Notes on a nanobody against a bacterial cupin, one mutation set at a time

The surface in question is a patch on a bacterial cupin, made of greasy strand residues, a loop rich in histidine and proline, and a mixed stretch near the end of the chain where acidic, basic and aromatic side chains sit close together. The binder is a nanobody, which meets its target mainly through three loops, CDR1, CDR2 and CDR3.

Target, the cupin: MELNNMNMKVFNELSDIKEVEIMPGLHAKILHSKNQTIVFWRIEEGADLPAHSHPHEQISIINSGDFKLRIGNKERVLSTGSIAIIPSNVEHEAKALTYCEITDVFNPCREDLKYSENEG
Starting nanobody: QVQLQESGGGLVQAGGSLRLSCAASGSDFSKNIVTWYRQAPGKQREWVATMLIGGMTFYASSVEGRFTLSRDNAKNTVYLQMNSLKPEDTAVYYCNLNTVTDEYWGQGTQVTVSS

Numbering runs straight along each chain, not by an antibody scheme. Everything below, structures and outcomes alike, was computed rather than measured, so treat it as plausible but untested. "The template" means the best design so far, and each trial was compared with it. The starting nanobody had no binding pose the model was sure of, so early trials offer few contacts to reason from.

Trial 1 made one mutation in CDR2, leucine 52 to phenylalanine. It was predicted to destabilize the complex with the target, and the template stayed as it was. Neither version settled into a trustworthy pose, so the contacts can't say why. Phenylalanine is bulkier than leucine, which may matter if space is tight there.

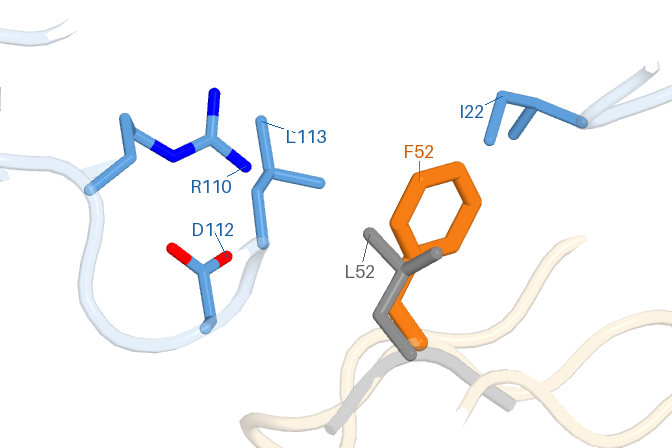
Leucine 52 to phenylalanine, near the target's Ile22, Arg110, Asp112 and Leu113; the old side chain is gray, the new one orange and the target's residues blue. These views use one predicted model apiece and draw its polar contacts as dashes; the discussion ignores those that don't recur across predictions.

Trial 2 combined isoleucine 33 to alanine (CDR1), isoleucine 53 to serine (CDR2), and asparagine 98 and threonine 99 both to aspartate (CDR3). The binder with these four was predicted to underperform the template, which was kept. No reliable pose emerged before or after. Two greasy side chains were trimmed and two negative charges added, but nothing separates their effects.

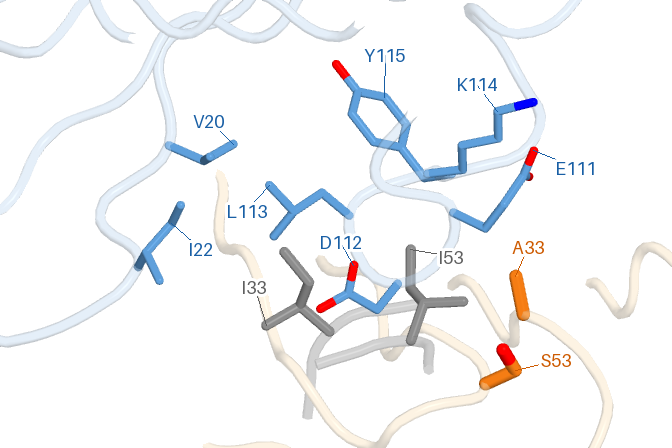
Isoleucine 53 to serine and isoleucine 33 to alanine, near the target's Val20, Ile22, Asp112 and Tyr115.

Trial 3 changed threonine 50 to tyrosine, in CDR2. If I had to sum up the prediction in a word, it'd be worse, so the template didn't change. Tyrosine is far larger than threonine, and crowding is a reasonable guess, though again there was no dependable pose to check it against.

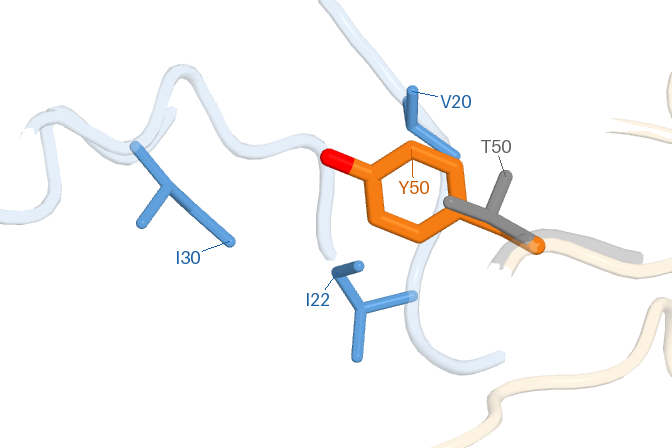
Threonine 50 to tyrosine, with the old binder laid onto the new pose, near the target's Val20, Ile22 and Ile30.

Trial 4 changed threonine 101 to lysine, in CDR3. What it does, basically, is leave predicted binding about as it was, and the template was kept. The new lysine only grazed the target's Lys18. Two positive charges side by side offer little to gain, which would fit a flat result.

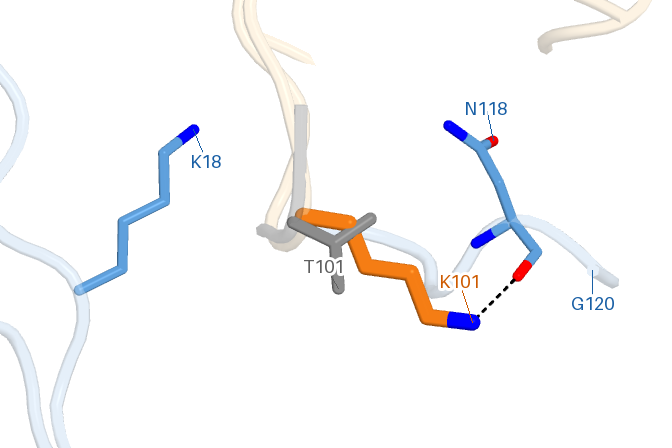
Threonine 101 to lysine, near the target's Lys18, Asn118 and Gly120.

Trial 5 combined serine 27 to valine, lysine 31 to tyrosine and asparagine 32 to glutamate, all in CDR1, with threonine 99 to asparagine in CDR3. Predicted engagement of the target waned, and the template stood. With no firm pose on either side, the contacts don't explain the drop or point to one of the four.

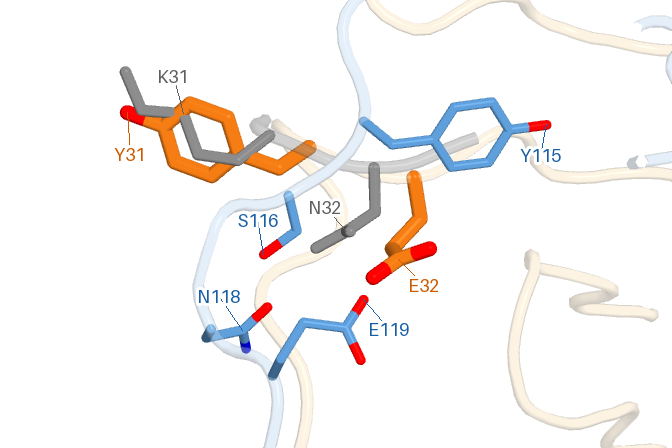
Lysine 31 to tyrosine and asparagine 32 to glutamate, near the target's Tyr115, Ser116, Asn118 and Glu119.

Trial 6 combined two neighboring CDR3 mutations, valine 100 to alanine and threonine 101 to lysine. Together they were predicted to stabilize the complex, and this became the new template. The model now had a pose to show: Ala100 lay against the target's Tyr115 and Glu119, while Lys101 made only loose contact with Lys18 and Glu119. Lysine 101 alone had been neutral in trial 4, so the gain depended on the alanine being there. Its small size may let the loop sit closer to Tyr115.

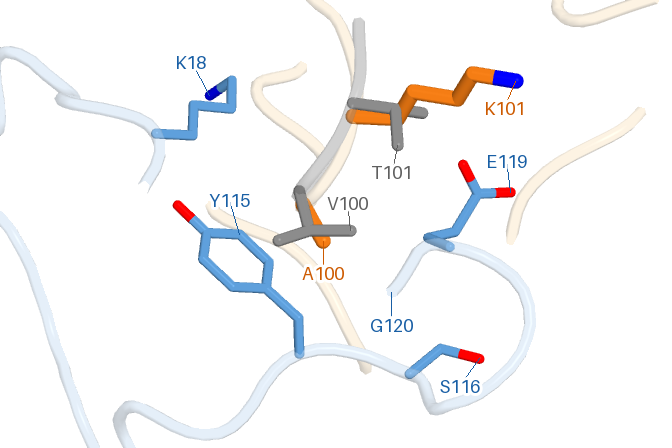
Valine 100 to alanine and threonine 101 to lysine, near the target's Lys18, Tyr115, Ser116 and Glu119.

Trial 7 combined isoleucine 53 to valine and phenylalanine 58 to isoleucine in CDR2 with alanine 100 to leucine and lysine 101 to serine in CDR3. The binder with all four was predicted to underperform the template by a wide margin, so it was dropped. In the template, Ile53 paired backbone to backbone with Asp112 and covered residues 112 to 115, and Phe58 rested on Met23, Pro50 and His52. The confident pose vanished, perhaps partly because isoleucine can't replace the broad aromatic face of phenylalanine.

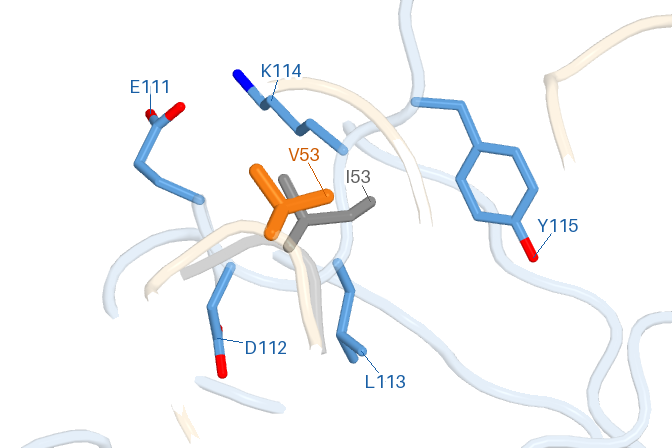
Isoleucine 53 to valine, near the target's Glu111, Asp112, Leu113, Lys114 and Tyr115.

Trial 8 combined asparagine 32 to phenylalanine (CDR1), threonine 50 to isoleucine and glycine 54 to histidine (CDR2), and aspartate 102 to tryptophan (CDR3). Summed up in a word, the prediction is worse, and by a lot; the template stayed. Thr50's side chain had hydrogen-bonded to the backbone of Ile22, and Gly54 had paired backbone to backbone with Asp112. The pose was lost. Isoleucine's side chain can't hydrogen-bond, a likely contributor among four changes.

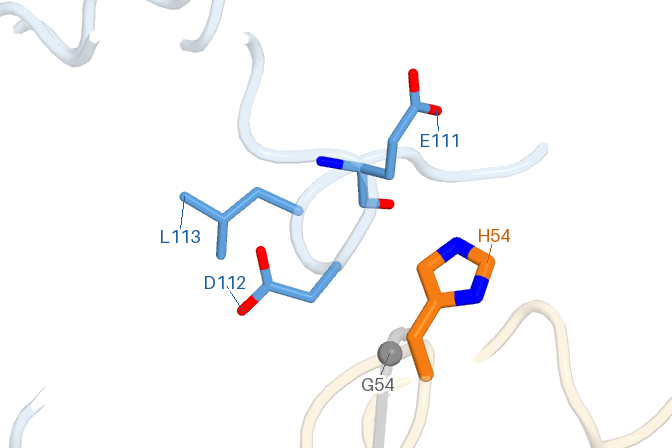
Glycine 54 to histidine, near the target's Glu111, Asp112 and Leu113.

Trial 9 combined leucine 52 to phenylalanine in CDR2 with threonine 99 to leucine in CDR3. What the pair does, basically, is sharply reduce predicted binding, so the template was kept. Leu52 had nestled against Ile22 and Leu113, and Thr99's backbone had hydrogen-bonded to Lys18; neither contact survived in a confident pose. Phenylalanine 52 also did poorly alone in trial 1, so its extra bulk is a fair suspect.

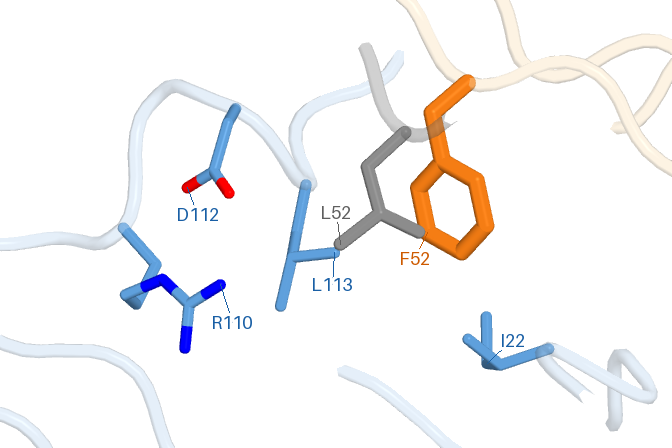
Leucine 52 to phenylalanine, near the target's Ile22, Arg110, Asp112 and Leu113.

Trial 10 combined serine 30 to glycine and lysine 31 to isoleucine in CDR1 with isoleucine 53 to glycine and glycine 55 to phenylalanine in CDR2. Predicted engagement of the target intensified, and this became the new template. Residue 31 gave up its backbone pairing with Ser116, and Gly53 kept the one with Asp112 while losing Ile53's packing. In return, Phe55 covered His54, His56 and Asp112, Ile33 reached Ile22, and Asp102's backbone bonded to Lys18. The new aromatic surface at 55 is a plausible source of the gain, but the four weren't tested apart.

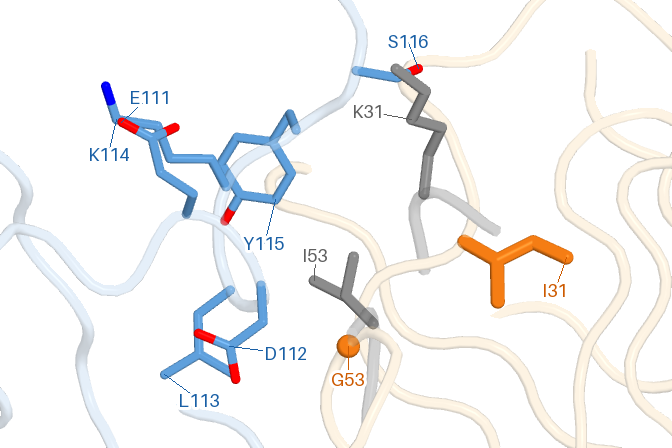
Isoleucine 53 to glycine and lysine 31 to isoleucine, near the target's Asp112, Lys114, Tyr115 and Ser116.

Trial 11 changed glycine 54 to glutamate, in CDR2. It was predicted to stabilize the complex by a large margin, and it became the new template. Gly54 had only brushed Asp112; Glu54 packed against it and hydrogen-bonded to it through its backbone. Nearby, Met56 gained Pro50, and Phe58 gained Ile22 and Leu26 while losing His52. Glutamate beside aspartate puts two negative charges together, so the charges don't explain the gain. The better-buried greasy neighbors may.

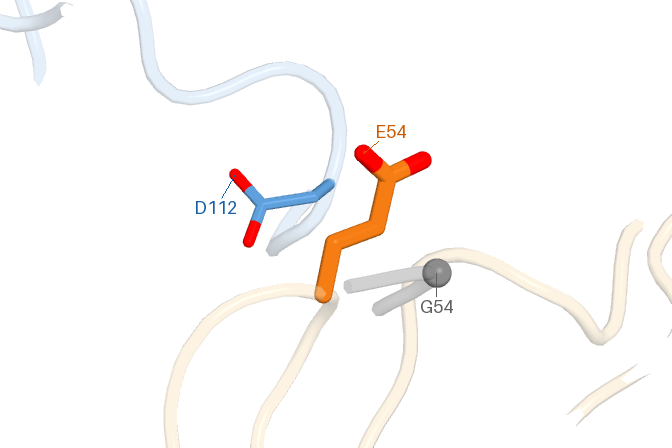
Glycine 54 to glutamate, near the target's Asp112.

Trial 12 changed isoleucine 31 to arginine, in CDR1. The binder with arginine was predicted to underperform the template, which was kept. Ile31 had sat against Asp112. Arg31 moved to Lys114 and Tyr115, pairing with Tyr115 backbone to backbone, while Thr99 lost its packing on Tyr115. A positive side chain next to Lys114 is probably unwelcome.

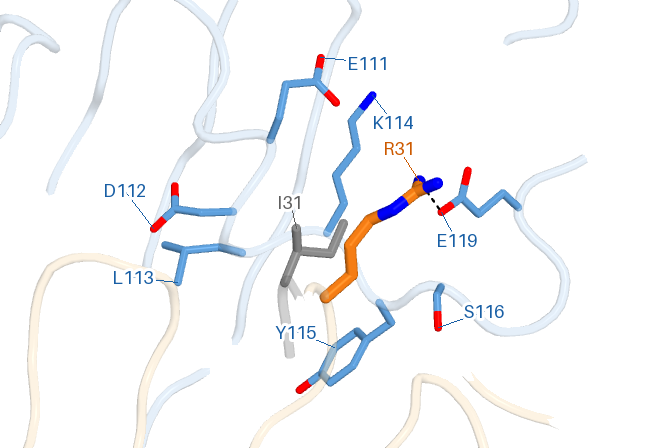
Isoleucine 31 to arginine, near the target's Asp112, Lys114, Tyr115 and Glu119.

Trial 13 combined two CDR2 mutations, glycine 53 to serine and phenylalanine 58 to glycine. In a word, the prediction is worse, and the template stood. Ser53 gained a hydrogen bond to Asp112, but Glu54 lost its contacts there. Phe58 had filled a greasy patch of Ile22, Met23, Leu26 and Pro50, and glycine has no side chain to fill it. That loss probably outweighed the new bond, though the two weren't separated.

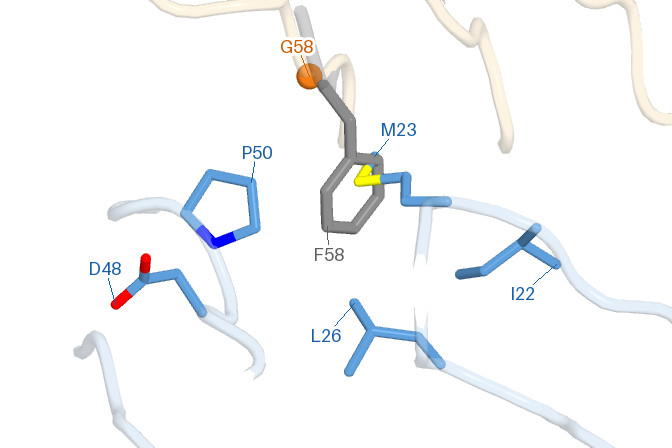
Phenylalanine 58 to glycine, near the target's Ile22, Met23, Leu26 and Pro50.

Trial 14 combined aspartate 28 to threonine (CDR1), leucine 52 to isoleucine and phenylalanine 55 to tryptophan (CDR2), and threonine 99 to valine (CDR3). What the set does, basically, is strongly reduce predicted binding, so the template was kept. The whole pose shifted. Backbone hydrogen bonds from residue 28 to Ser116, 54 to Asp112 and 99 to Lys18 all disappeared, and Trp55 no longer touched His54. Losing that many polar anchors would fit the drop, whichever mutation set it off.

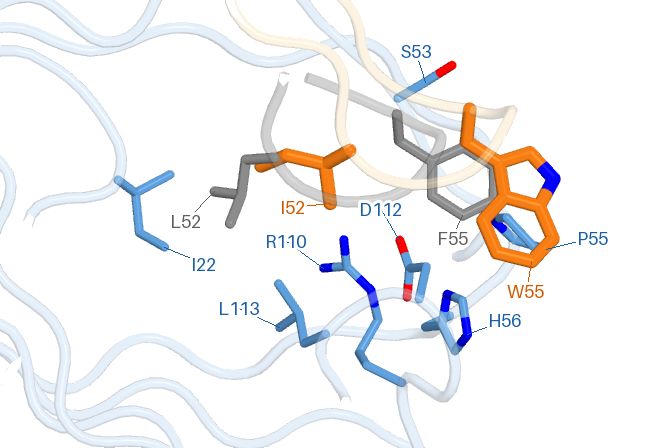
Phenylalanine 55 to tryptophan and leucine 52 to isoleucine, near the target's Ile22, Pro55, His56 and Asp112.

Trial 15 combined aspartate 28 to tyrosine and isoleucine 33 to leucine in CDR1 with phenylalanine 55 to leucine and phenylalanine 58 to valine in CDR2. Predicted engagement waned badly, and the template stayed. Residue 28's backbone bond moved from Ser116 to Asn118, and Leu33 kept its contacts with Val20 and Ile22. Leu55 lost His56, Val58 lost Ile22 and Leu26, and Glu54's bond to Asp112 went too. Two smaller side chains in place of phenylalanines probably covered less of the surface.

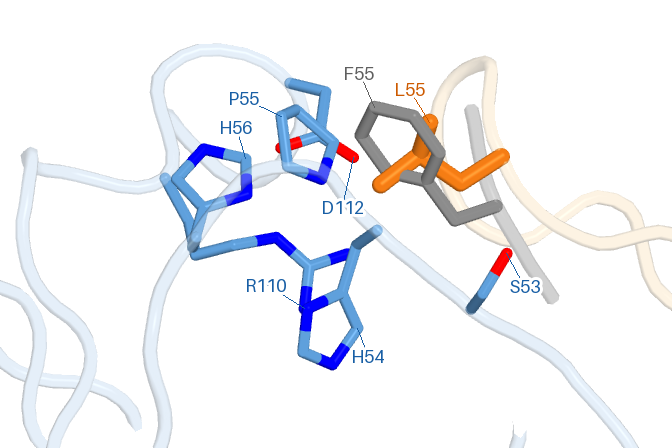
Phenylalanine 55 to leucine, near the target's His54, Pro55, His56 and Asp112.

Trial 16 changed lysine 101 to threonine, in CDR3. It was predicted to leave the complex about as stable as before, and the template was kept. Lys101 had touched Lys18 only lightly, and Thr101 made similarly faint contact with Lys18 and Glu117. With so little at stake on either side, a flat result makes sense.

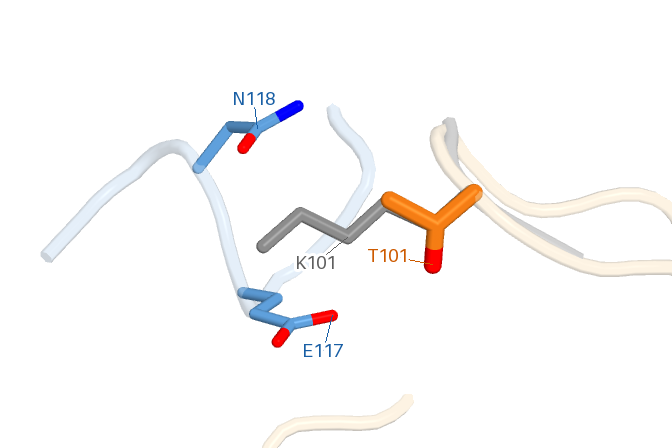
Lysine 101 to threonine, near the target's Glu117 and Asn118.

Trial 17 changed isoleucine 31 to lysine, in CDR1. The binder with lysine was predicted to underperform the template, which stayed in place. Lys31 left Asp112 for Lys114 and Tyr115, much as arginine had. Thr99 and Lys101 each gained a hydrogen bond to Glu119, yet that didn't make up the difference. Like charges at Lys114 are again the likely problem.

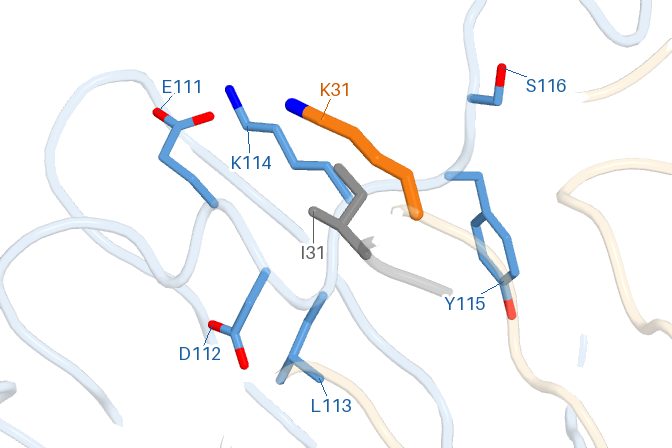
Isoleucine 31 to lysine, near the target's Asp112, Lys114, Tyr115 and Ser116.

The best design overall was therefore the one from trial 11, predicted to be far better than the start. It carries glycine 30, isoleucine 31, glycine 53, glutamate 54, phenylalanine 55, alanine 100 and lysine 101.

Final nanobody: QVQLQESGGGLVQAGGSLRLSCAASGSDFGINIVTWYRQAPGKQREWVATMLGEFMTFYASSVEGRFTLSRDNAKNTVYLQMNSLKPEDTAVYYCNLNTAKDEYWGQGTQVTVSS

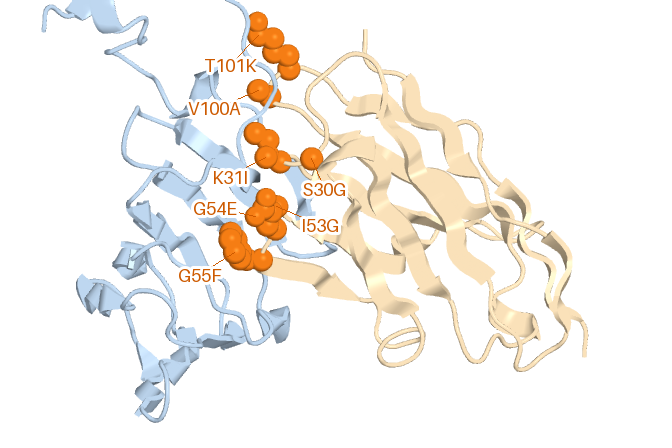
The whole final complex, with the target pale blue, the binder pale orange and the side chains that differ from the start shown as orange spheres.

So what does this target want from a binder? In CDR2, the predictions favor aromatic bulk at two places: Phe58 over Ile22, Met23, Leu26 and Pro50, and Phe55 over the His54 to His56 loop and Asp112. Every replacement tried at either lost ground, though always alongside other mutations. Leucine suits position 52, against Ile22 and Leu113; phenylalanine there failed alone. Threonine suits position 50, where its side chain bonds to the backbone of Ile22; tyrosine failed alone. Glutamate at 54 has the clearest support of any gain, since it was tested by itself, even if its charge doesn't explain why.

In CDR1, the predictions favor a greasy, uncharged residue at 31, since arginine and lysine each did worse alone in the later template. Ile33 rests on Val20 and Ile22, and Asp28 holds Ser116 through its backbone; changes at both came only in losing combinations.

In CDR3, small alanine at 100 looks right against Tyr115. Thr99 is best left alone, though it was never changed by itself. Position 101 tolerates lysine or threonine. The main things to avoid are positive charge near Lys114, extra bulk at 50 and 52, and shrinking the phenylalanines at 55 and 58.